Interviewer: The site on the bacterial flagellar secretion chaperone FliS mixes greasy helical surfaces with charged side chains and loops. How does a minibinder cover the greasy parts without stranding a charge away from water?

The target: MSIKNQKYKKNLNDQLLGTEDPKIIIYELLNGLNNKLGDTLLCIEKGKNDDAKKNALKAQNIAFALRKALDHKDGGDVAKNLDYLYAHIHVATDKFIKNDSDKLLNSALLVSSEIFSGWKGLVNKIA

The starting binder: RRRRRRRLSEREREAARERRAILRFIDDDDDDDDEDEEEIEAIIRVLRRFFRASSSAGFRPEFAEFLGRLRRGPSSPGTLLLAARRD

Designer: We can compare replacements in the binder, judging each trial against the working design, the best so far. Both structures and outcomes are computed, with nothing measured in a lab.

Interviewer: In the binder's first helix, R19 only grazes target L17, G18 and T19. Evaluate the effect of R19->D on affinity.

Designer: Predicted affinity decreases, and the variant cannot be placed reliably. A short acid may be unwelcome near target E20 and E28. R19 stays.

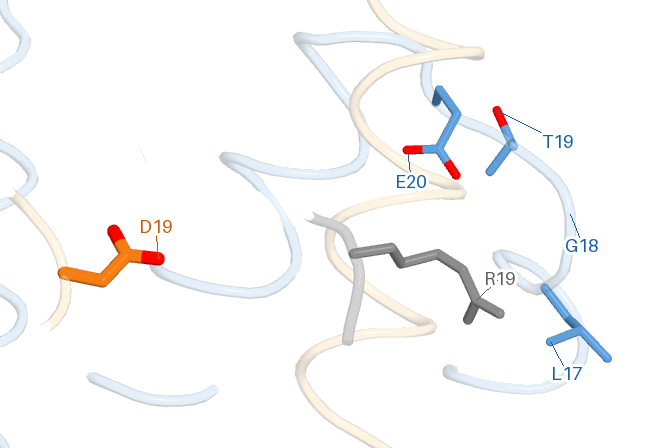
R19->D laid onto the earlier pose near target L17, G18, T19 and E20, with the old side chain gray, the new one orange and the target residues blue. Here and below, any dashes link polar atoms that lie close in one sampled model; only those that persist from model to model count as bonds in the text.

Interviewer: S55, in the second helix, rests against target D74. Which direction does affinity move with S55->V?

Designer: Upward, in the prediction. Valine touches both D74 and G75, so its branched side chain probably covers this target loop better. It joins the working design.

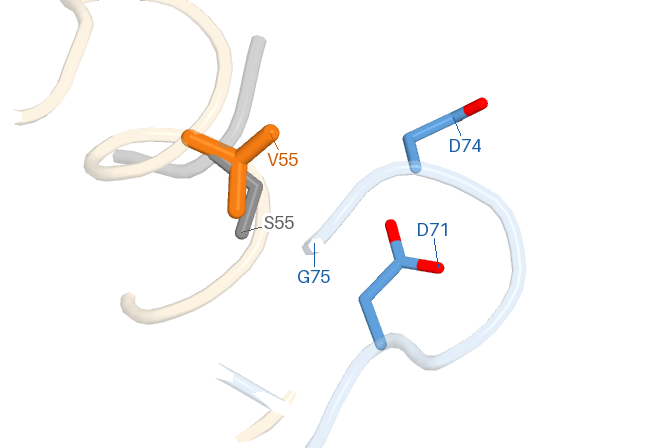
S55->V beside target D71, D74 and G75.

Interviewer: Binder R49 has no stable partner, while F63, in the third helix, meets target V78, G118, W119 and L122. Should I expect R49->H with F63->L to leave binding intact?

Designer: Expect a large change for the worse, with no dependable pose. Leucine may underfill the ring's hydrophobic space, though the two replacements aren't separated. Neither is kept.

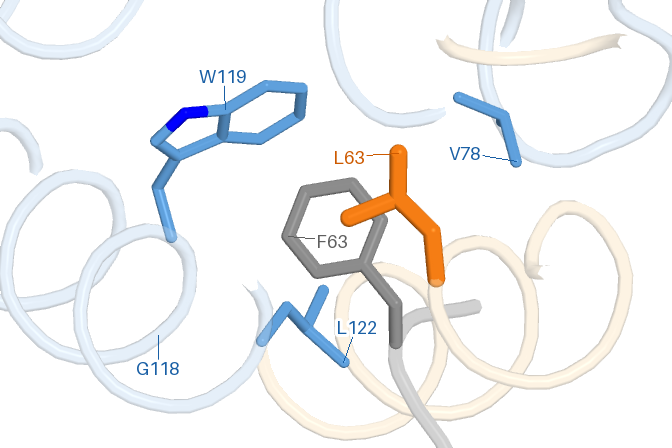
F63->L among target V78, G118, W119 and L122.

Interviewer: F51, in the second helix, nestles against target I26, L70, D71 and A79. Is F51->I a gain-of-affinity replacement?

Designer: No, it sharply reduces predicted affinity and leaves the pose uncertain. Isoleucine is greasy too, so the ring's reach and shape likely matter. F51 stays.

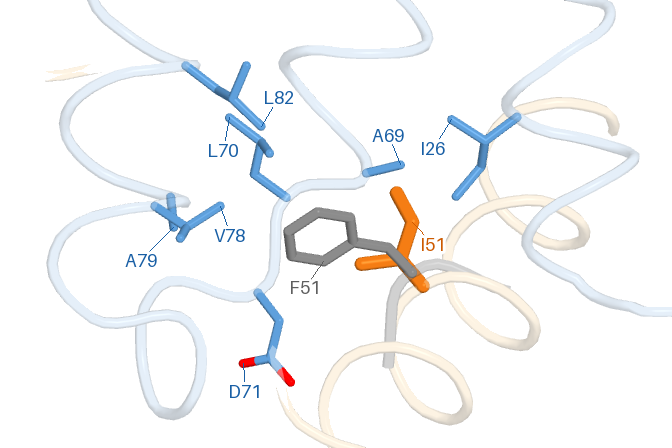
F51->I among target I26, L70, D71, A79 and L82.

Interviewer: Binder R19 now hydrogen-bonds to the backbone of target L16 and L17 and pairs with E28. Binder I26 touches target E28 and L29, and binder D31 pairs with target K54. How's binding affected by R19->T, I26->L and D31->Y?

Designer: Very negatively, by prediction, and all are dropped. No trustworthy pose emerges. Removing two salt bridges could contribute, but no single replacement can be blamed.

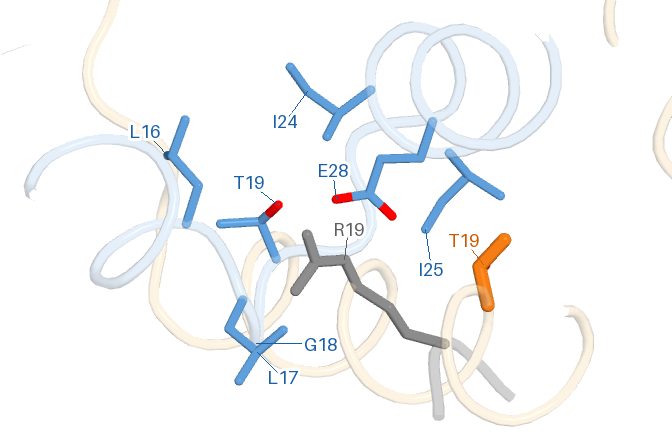
R19->T laid onto the earlier pose near target L16, L17, I25 and E28.

Interviewer: Binder A15 touches target E20, D31 has its bridge to target K54, and P74, in the third helix, lacks a lasting contact. Evaluate A15->I, D31->N and P74->V together.

Designer: Predicted affinity increases, and all three carry forward. I15 still touches target E20, N31 gives up the bridge, and V74 lies against target Y84 and H88. Binder R86 also pairs with target E114. Added nonpolar contact may outweigh the lost bridge, but the credit belongs to the set.

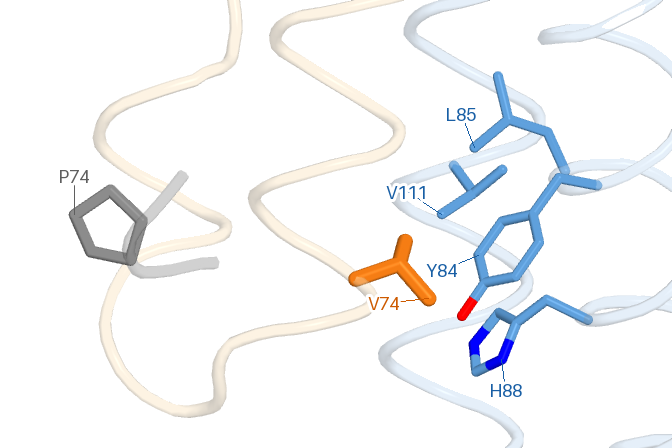
P74->V near target Y84, L85, H88 and V111, with the old binder laid onto the new pose.

Interviewer: I22, in the first helix, leans on target I25 and L29. Which way does affinity move with I22->V?

Designer: Nowhere much; the prediction stays put. The shorter valine retains target L29 and loses I25, suggesting that the latter contact is dispensable. I22 remains.

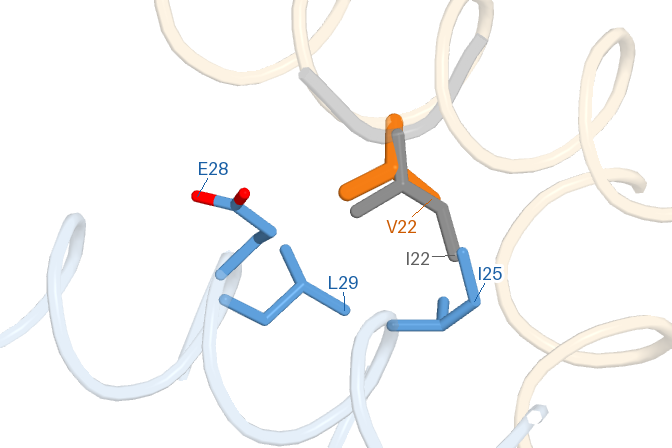
I22->V beside target I25, E28 and L29.

Interviewer: D33, in the second helix, just brushes target L57. Should I expect D33->N to leave binding intact, or change it?

Designer: Expect it to stay about intact. Asparagine brushes the same residue, so the charge seems to matter little here. The working design keeps D33.

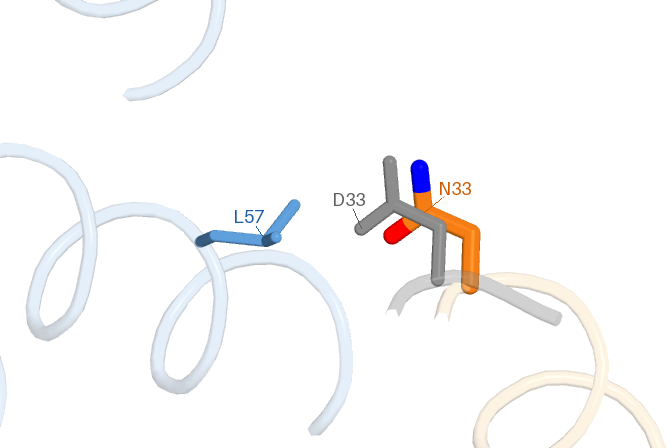
D33->N near target L57.

Interviewer: A57, also in the second helix, makes no persistent target contact. Does A57->Y gain affinity?

Designer: No, it reduces predicted affinity, so alanine stays. Tyrosine finds no partner either. Binder R86 loses its bridge to target E114, but that also happens in neutral trials, so the contacts don't explain the decline.

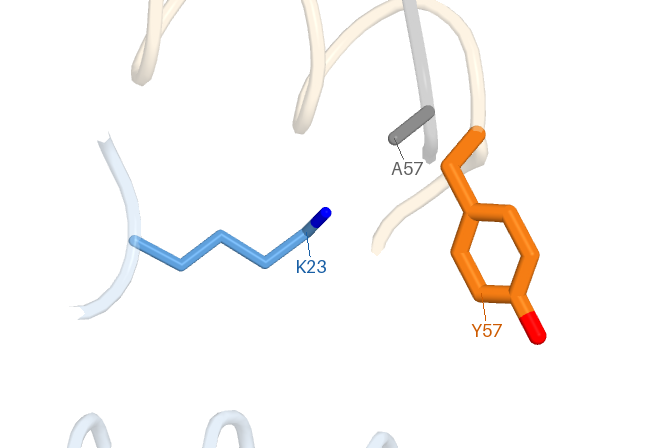
A57->Y near target K23.

Interviewer: F25, in the first helix, contacts target L29, N61 and I62, with a backbone hydrogen bond to K58. Binder A53 has no regular partner. How's binding affected by F25->W and A53->E?

Designer: Very positively, as modelled, and both enter the working design. W25 preserves those contacts and adds packing against target K58, while E53 reaches target P22. Binder S9 also gains a hydrogen bond to target E20. The larger ring plausibly covers more surface, though either replacement could drive the gain.

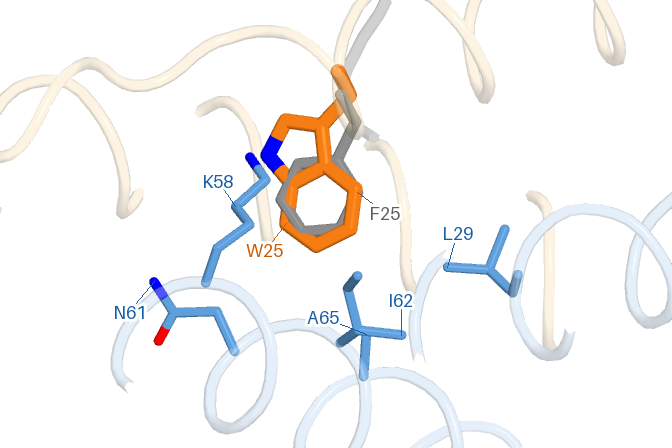
F25->W among target L29, K58, N61, I62 and A65.

Interviewer: R4 and D87 sit in the binder's terminal loops, neither engaging the target consistently. Evaluate R4->A with D87->R.

Designer: There is no discernible effect on predicted affinity, and neither is kept. A4 stays unengaged, while R87 pairs with target E114. A bridge from a flexible end may barely repay the cost of shedding water and holding still.

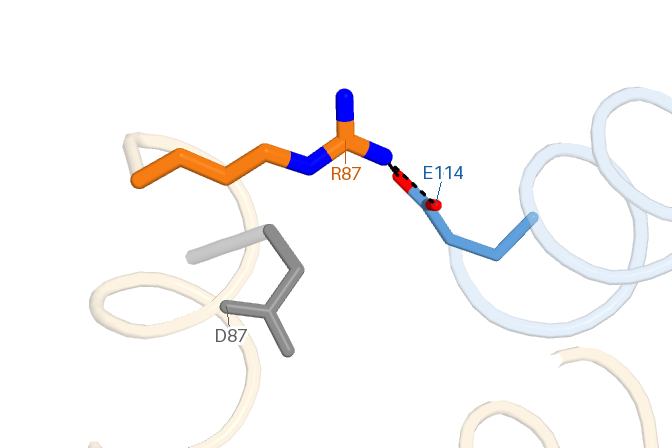
D87->R beside target E114, with the old binder laid onto the new pose.

Interviewer: In the first helix, R11 lies against target E20, and E18 skims target I25. Where does affinity go with R11->K and E18->R?

Designer: Steeply downward, by prediction, so both are discarded. K11 lets go of target E20, while R18 touches target T19 and hydrogen-bonds to the backbone of Q15. Binder S9 loses its bond to E20 too. The new contacts may come at the cost of the fit along this target loop.

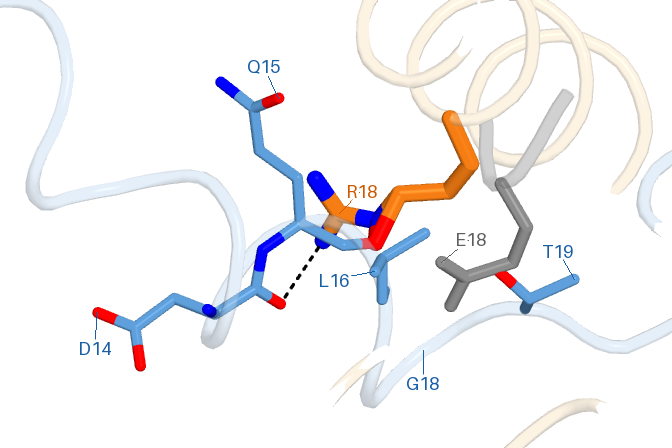
E18->R near target D14, Q15 and T19, with the old binder laid onto the new pose.

Interviewer: F50, in the second helix, covers target P22 and I25, and binder D87 remains free. Should I expect F50->A with D87->R to change binding?

Designer: They leave predicted binding essentially intact. A50 touches target P22, I25 and I26, and this time R87 finds no lasting partner. The surfaces may settle closer around alanine. The working design is unchanged.

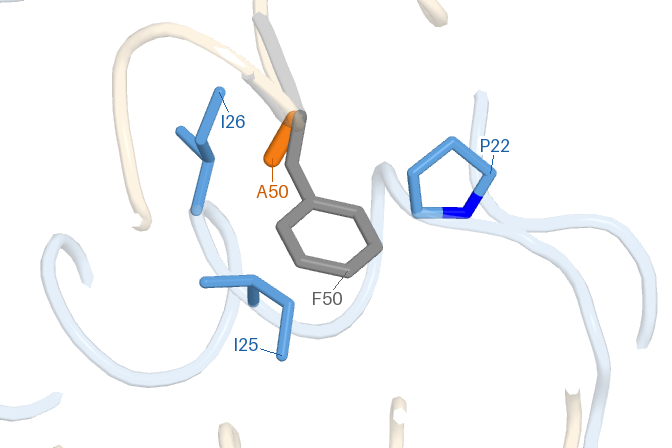
F50->A beside target P22, I25 and I26.

Interviewer: F66, in the third helix, presses on target E114. Is F66->Y a gain-of-affinity replacement?

Designer: No, computed affinity falls, and F66 stays. Tyrosine adds a hydrogen bond to E114, but binder S9, R11 and E12 lose contacts with target T19 and E20. The new bond may merely replace bonds to water; why the distant contacts change is unclear.

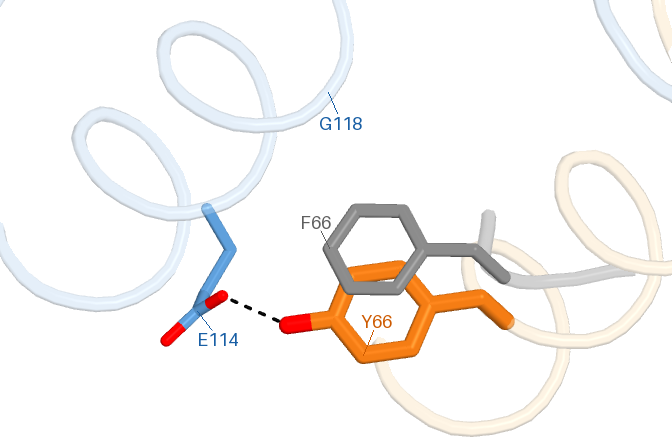
F66->Y beside target E114 and G118.

Interviewer: Return to binder F50, over target P22 and I25. How's binding affected by F50->A alone?

Designer: It isn't, really, in the prediction. Alanine again meets target P22, I25 and I26. This ring appears dispensable, unlike its neighbour F51, though with no gain F50 stays.

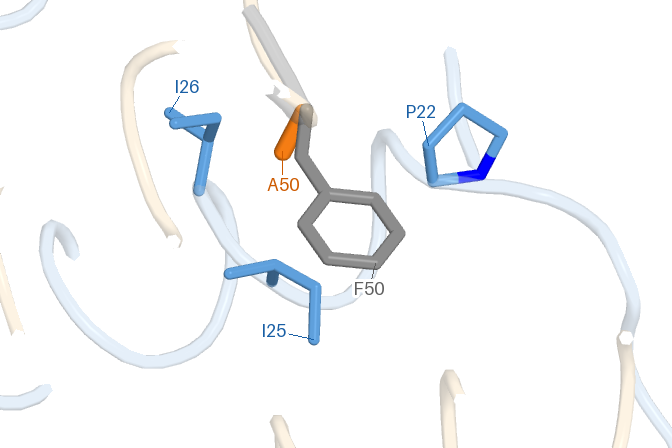
F50->A on its own, near target P22, I25 and I26.

Interviewer: Binder E18 skims target I25, F50 covers target P22 and I25, and S75, in the third helix, hydrogen-bonds to target Y84. Evaluate E18->D, F50->A and S75->Q.

Designer: Predicted affinity is about the same, so none is adopted. D18 rests on target I25, A50 repeats its contacts, and Q75 only grazes target Y84. The serine's bond seems inessential, although small gains and losses could cancel.

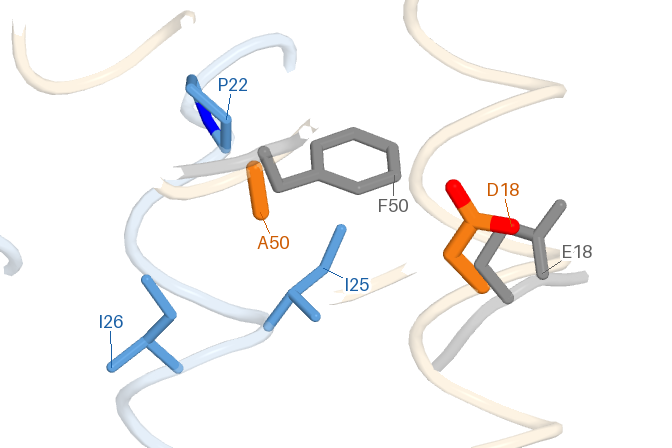
F50->A and E18->D near target P22, I25 and I26.

Interviewer: Which design comes out best overall?

Designer: The one carrying A15->I, F25->W, D31->N, A53->E, S55->V and P74->V. It is predicted to bind far better than the start, with a confidently modelled interface.

Its sequence: RRRRRRRLSEREREIARERRAILRWIDDDDNDDDEDEEEIEAIIRVLRRFFRESVSAGFRPEFAEFLGRLRRGVSSPGTLLLAARRD

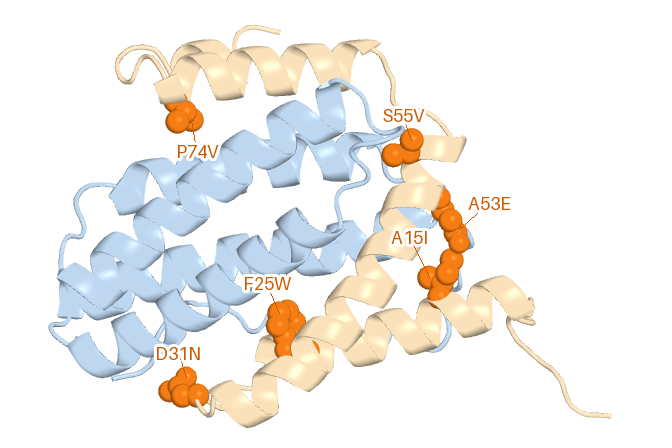
The final complex, with the target pale blue, the binder pale orange and side chains that differ from the start as orange spheres.

Interviewer: So what does this target want from a binder?

Designer: The predictions favor broad hydrophobic coverage from three binder helices. The clearest case for a ring is F51, against target L70, L82 and W119. F63 near target V78 and L122, and W25 near target K58 and I62, also look suited to aromatics, though that evidence comes from paired replacements. Valine suits binder position 55, against target D74 and G75, and V74 and I15 belong to a favorable set.

Among polar residues, the predictions favor keeping binder R19, which ends up paired with target D14 and E28, and preserving the contacts around target E20. Binder positions 22, 33 and 50 tolerate the replacements tried. Avoid an acid at 19, isoleucine at 51 and tyrosine at 57 or 66, and don't assume that an extra hydrogen bond or salt bridge improves predicted affinity.